Editing a minibinder against a MarR family regulator

Our target is a MarR family transcriptional regulator from Denitratisoma.

Target sequence: MLFANLKRIREFERKNLPFMTSLEDREILLTIGYAQEQGHPVCFKNLTLSMDNLKRFGLGSAATIRRRVMRLIARGALEKYPADHDGRIVYLVLSEKSQRLFARYSGVMTSLYWR

Starting binder: MESLEELDERLKRIARRLRNIQEALRSSGGSSPEAVRKSRAEFYEAIMEFIRVTDKAEDLIEKLKS

Computed backbone of the complex, before any changes:
Amino acid sequence: MLFANLKRIREFERKNLPFMTSLEDREILLTIGYAQEQGHPVCFKNLTLSMDNLKRFGLGSAATIRRRVMRLIARGALEKYPADHDGRIVYLVLSEKSQRLFARYSGVMTSLYWR
Amino acid sequence: MESLEELDERLKRIARRLRNIQEALRSSGGSSPEAVRKSRAEFYEAIMEFIRVTDKAEDLIEKLKS
């Protein structure tokens, strides 16, 4: 059962999440989504400070995390959201595409382990 | 550490947690805005934990082959 479930989860990832197949990219997106839902979205300008929290999950150097974030923005997985009252503050938020993909992802997870 | 059986049990618990979160969000008409935000945050946290456990399980399977 475990081996078959792992295979099906990885197949879903390969087929539906080609821009985030690495563990690092998925963790970045999920951390940003978590922060967004808590009302404390990750600030892009102070990425080094925000990335210190991400670094404790083993995601690499600040430069590496920044490069991955820029690539995720370019691929439409993340979006920049400027603060209305401070033009120097830019937040990172999950795109609607990413939110829909994580909803489908969780559906696969629950369906495989429902029984 | 954890055996493959223990990791599989963790995946089952996380999947049950995800199902409960999804049900709570589907029926959130009576929930406070704070409760809804917490459930939405827990959703992403649970997905992340599930992914980490699958990674651990695959690492252990690879080690057991050697």

All the structures and binding effects that follow come from computation rather than measurement.

Step 1. We begin with two binder edits, L to S at position 18 and A to F at position 41. L18, on the first helix, rests against the target's S106 and M109, and A41, on the second, meets target Y34. Grafting both onto the starting binder greatly loosens its predicted grip. No reliable bound structure emerges, so we cannot tell whether lost hydrophobic packing, added bulk or both are responsible. The starting binder remains our working design.

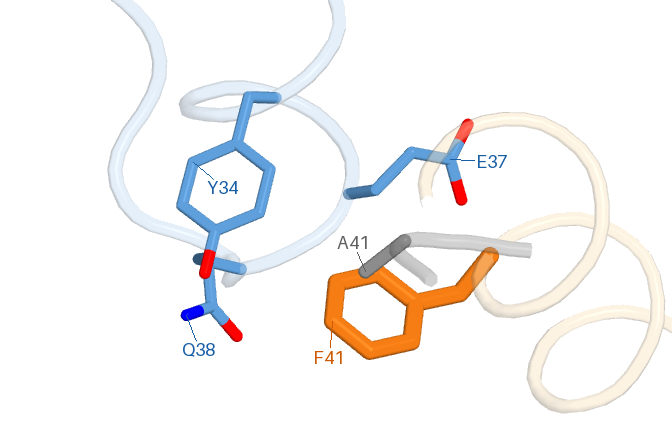
A to F at position 41 near target Y34, E37 and Q38, with the old side chain gray, the new one orange and target residues blue. The close-ups each come from a single predicted structure, whose polar contacts are dashed; a bond that most other predictions lack is treated as absent in the text.

Step 2. Next is Y to T at position 44, on the second helix, where tyrosine lies against the target's L30, G33, Y34, E37, L94 and F102. The bottom line is much poorer predicted binding. Threonine still touches Y34 and hydrogen bonds to E37, but leaves the rest of that patch. A small polar group seems a poor substitute here.

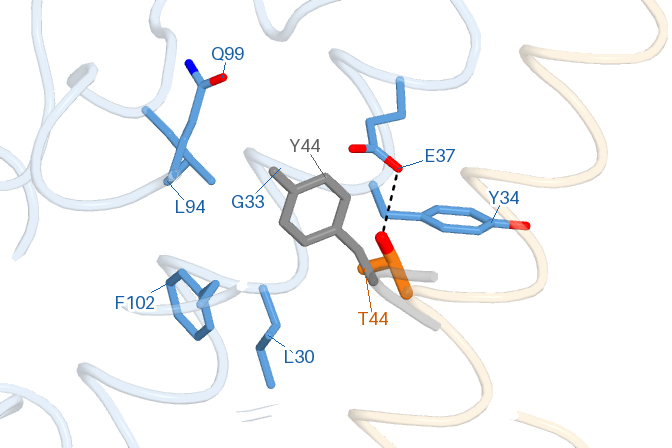
Y to T at position 44, with target L30, Y34, E37 and F102.

Step 3. Now we pair R to Y at position 40 with E to Q at position 58, both on the second helix. R40 touches target E37, while E58 lies against target L6 and forms a salt bridge with target R10. Carrying these edits, the modelled complex appears less stable. Tyrosine keeps the E37 contact, but glutamine only grazes L6 and R10. The lost salt bridge is a plausible cause, although either edit could contribute.

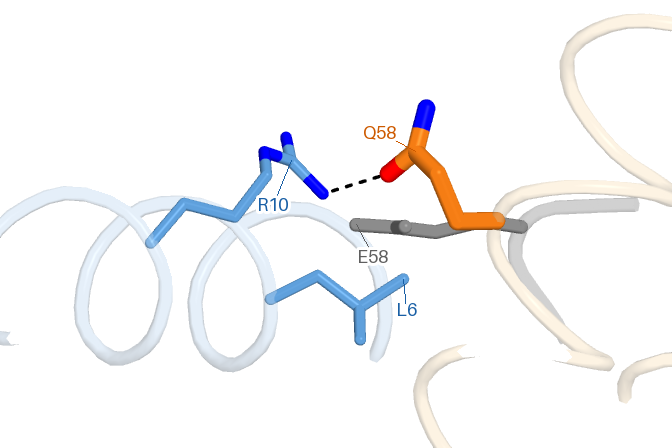
E to Q at position 58, beside target L6 and R10.

Step 4. Take D to I at position 8, on the first helix. The aspartate touches target L2 and hydrogen bonds to target Y113. The model suggests that this edit leaves affinity lower than before. Isoleucine keeps L2 but cannot make the hydrogen bond. Binder L11, K12 and A15 all lose Y113, with L11 and K12 meeting target W114 instead, so the aspartate probably holds that tyrosine against the helix.

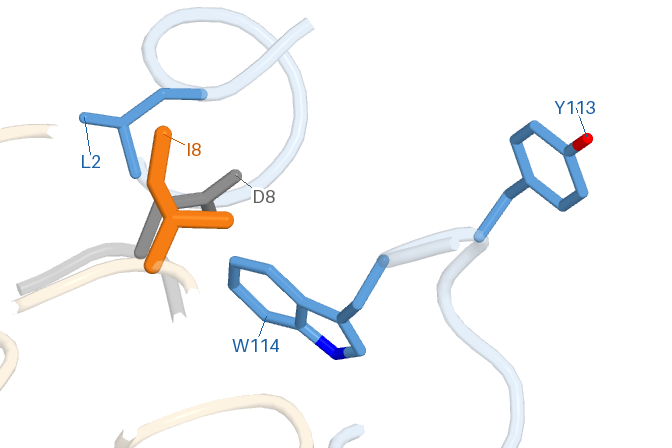
D to I at position 8, with target L2, Y113 and W114.

Step 5. Y to F at position 44 removes just the hydroxyl from the ring that sits among target L30, Y34, F102 and their neighbours. In this mutant, predicted binding is sharply diminished. Phenylalanine touches the same residues, though contacts disappear elsewhere, including the hydrogen bond from binder Q22 to target S106. The hydroxyl seems to matter, but the local contacts do not show why.

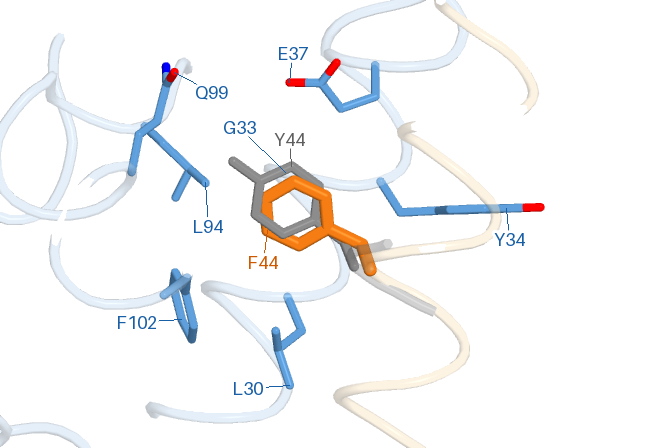
Y to F at position 44, among target L30, Y34, E37 and F102.

Step 6. Consider I to L at position 51, where the second helix leans on target R26 and Y105. Grafting this onto the working design leaves its predicted grip about the same. Leucine keeps both partners and adds target M109, suggesting that a similar hydrophobic shape serves equally well. We keep isoleucine.

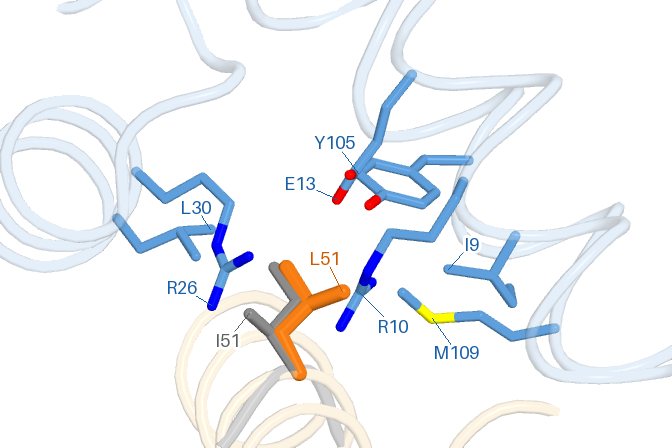
I to L at position 51, with target R26, Y105 and M109.

Step 7. Y to L at position 44 puts a branched hydrophobic side chain where the ring spans target L30, G33, Y34, E37, L94 and F102. The computed bottom line is poorer binding. Of that patch, leucine reaches only G33. Lost packing may contribute, but it cannot be the whole story, since phenylalanine keeps the packing and costs more.

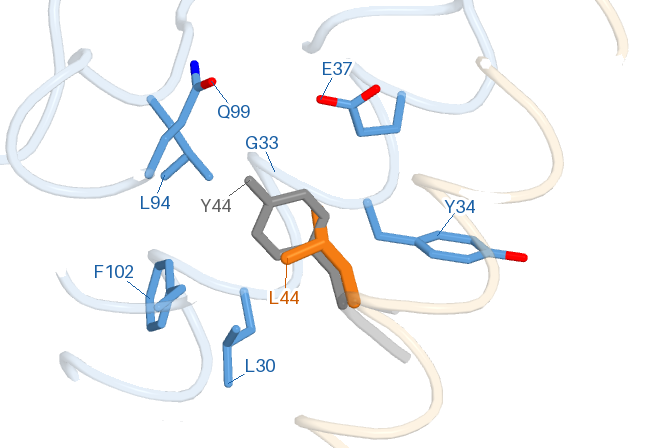
Y to L at position 44, near target L30, G33, Y34 and F102.

Step 8. Here we combine Q to L at position 22 with F to V at position 50. Q22, on the first helix, hydrogen bonds to target S106, and F50, on the second, nestles against target I9, M109 and Y113. With both edits, the complex is predicted to be far less stable. The binder cannot be placed with confidence. Leucine cannot offer that hydrogen bond and valine fills less space than a ring, so either might be at fault.

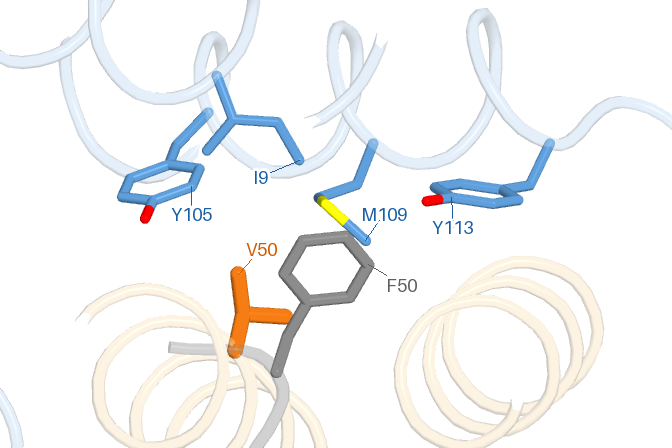
F to V at position 50, with target I9, Y105, M109 and Y113.

Step 9. Our next pair is K to E at position 12 and F to L at position 43. K12, on the first helix, touches target Y113, and F43, on the second, touches target S106. The model suggests that affinity ends up higher than before. Glutamate keeps Y113, while leucine only brushes S106. Elsewhere, binder D8 settles against Y113 and binder R40 gains a salt bridge to target E37. The helices may be seating more favorably, but we cannot credit either edit alone. Both enter the working design.

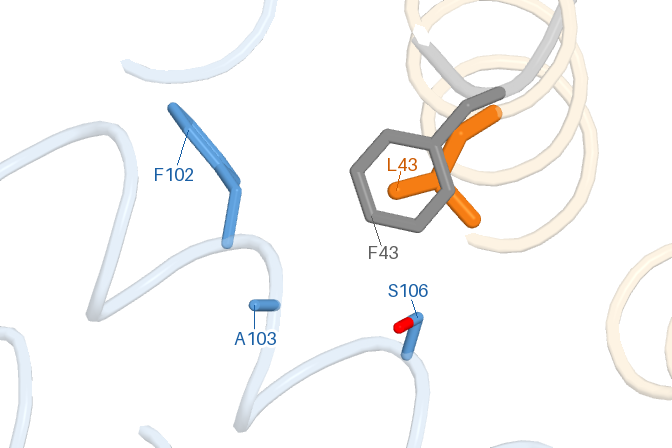
F to L at position 43, beside target F102, A103 and S106.

Step 10. K to Q at position 38 changes a residue on the second helix that has no lasting contact with the target. Predicted binding is essentially preserved in this mutant. The glutamine just skims the target's own Q38, probably too lightly to matter, and we leave the edit behind.

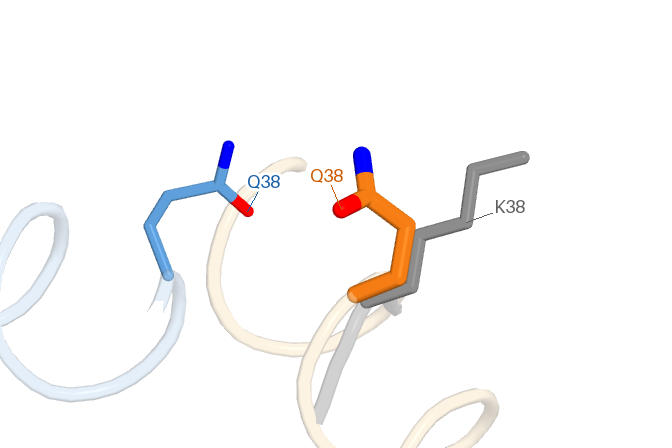
K to Q at binder position 38, near the target's Q38.

Step 11. Now take L to W at position 18 together with R to Q at position 52. L18 rests on target M109, while R52, on the second helix, touches target F57 and forms a salt bridge with target E27. Adding these to the working design greatly weakens its predicted grip. We get no trustworthy bound arrangement to inspect. Tryptophan may crowd the interface, and glutamine gives up the charge pairing, but their effects cannot be separated.

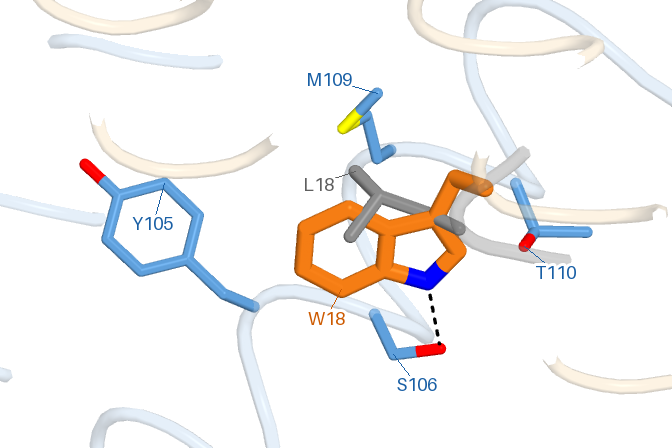
L to W at position 18, with target Y105, S106, M109 and T110.

Step 12. S to T at position 3 falls in a loop at the start of the binder, where serine has no regular target partner. The bottom line is that predicted binding is about unaffected. Threonine finds no partner either, which likely explains the result, and serine stays.

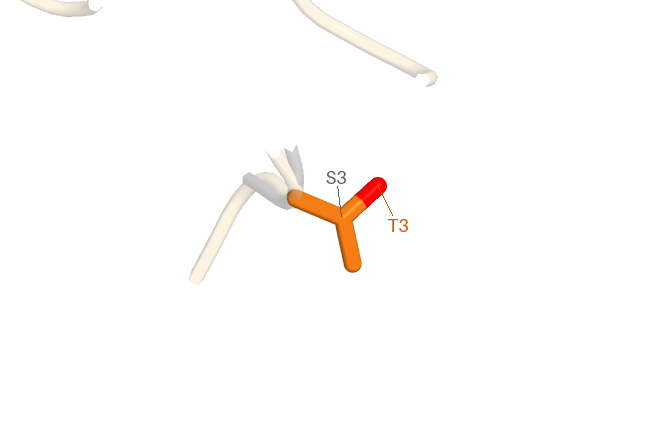
S to T at position 3, with no target residue near enough to draw.

Step 13. We turn to Q to R at position 22, where glutamine lies against target S106 and hydrogen bonds to it. Carrying arginine, the modelled complex appears more stable than the working design. Arginine keeps those interactions, adds a hydrogen bond to the backbone of target A103 and touches target G107. Its longer reach and multiple hydrogen bond donors seem to suit this stretch of small side chains, where the backbone is accessible. We carry R22 forward.

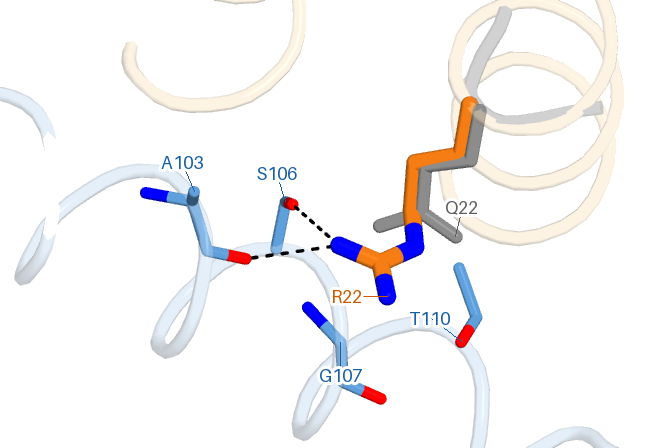
Q to R at position 22, with target A103, S106, G107 and T110.

Step 14. Next come A to M at position 41 and Y to M at position 44. A41 meets target Y34, and Y44 now sits against target L30, G33, E37 and L94. The model puts affinity lower than before. M41 spreads over target Y34, E37 and Q38, while M44 touches L30, G33 and Y34 but loses E37 and L94. Removing the tyrosine is a likely cost, given the earlier steps, though this pair does not isolate it.

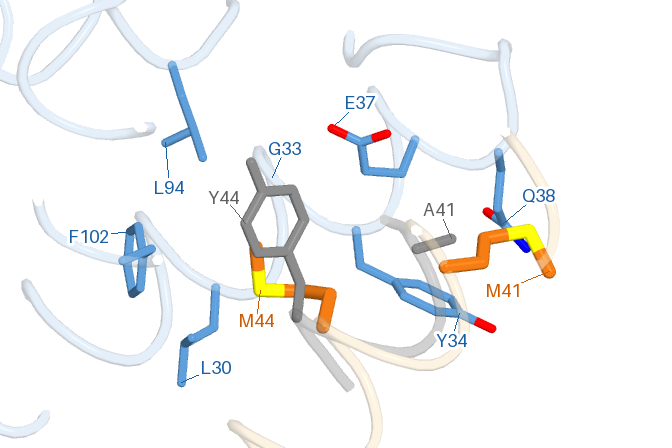
Y to M at position 44 and A to M at position 41, with target L30, Y34, E37, Q38 and L94.

Step 15. R to Y at position 16 replaces an arginine on the first helix that sits near another positive charge, target R115. This mutant's expected binding is roughly preserved. The like charges no longer meet, and both the tyrosine and binder R19 touch target W114. These contacts do not explain the lack of a gain, and we retain arginine.

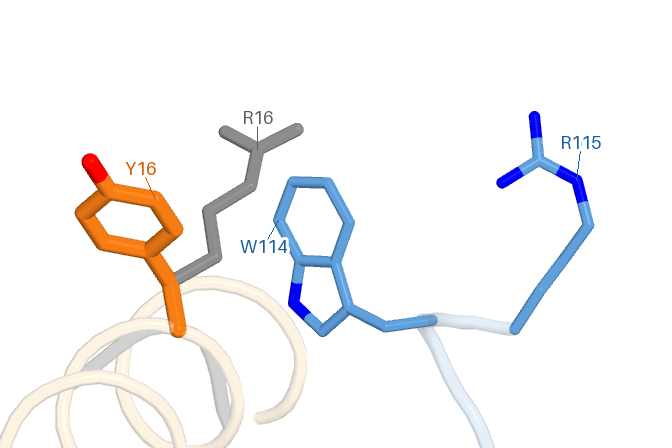
R to Y at position 16, beside target W114 and R115.

Step 16. Consider F to M at position 50, where the ring presses against target M109 and Y113. Grafting this edit onto the working design loosens its predicted grip a great deal. Methionine keeps M109 and reaches target Y105 but loses Y113, and binder I47 and I51 both slip off M109. The broad, rigid ring probably organizes this hydrophobic cluster in a way a flexible chain cannot.

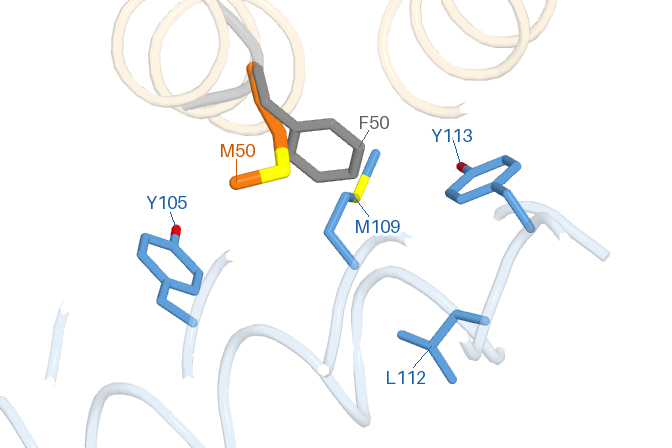
F to M at position 50, with target Y105, M109, L112 and Y113.

The best design overall carries K to E at position 12, F to L at position 43 and Q to R at position 22. It is predicted to bind far better than the starting binder, and its interface is modelled with confidence.

Final binder: MESLEELDERLERIARRLRNIREALRSSGGSSPEAVRKSRAELYEAIMEFIRVTDKAEDLIEKLKS

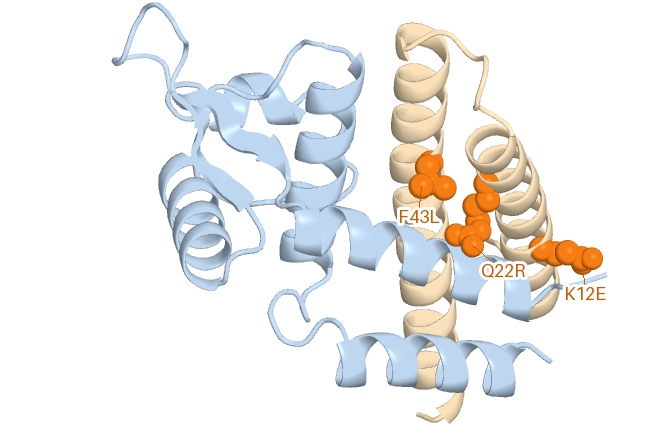
The whole final complex, with the target pale blue, the binder pale orange and the side chains that differ from the start as orange spheres.

So what does this target want? The predictions favor two aromatic anchors on the binder's second helix: tyrosine at 44, against target L30, G33, E37 and L94, and phenylalanine at 50, against target M109 and Y113. Hydrophobic binder residues L18, I47 and I51 also gather around M109, with leucine tolerated at 51. On the first helix, they favor aspartate at 8 to hydrogen bond with target Y113, and arginine at 22 to reach target S106 and the A103 backbone.

Glutamate at 12 and leucine at 43 are favored as a pair, and in the final model E12 forms a salt bridge with target R115. Binder R40, R52 and E58 likewise pair with target E37, E27 and R10, respectively. Those charges look worth keeping, though none is tested alone.

The predictions argue against replacing either anchor, even with something as close as phenylalanine at 44, and against trading the hydrogen bond at 8 for a hydrophobic side chain. Shrinking or enlarging L18 is suspect, though seen only alongside other edits. The edits tried at peripheral positions 3, 16 and 38 offer little predicted benefit.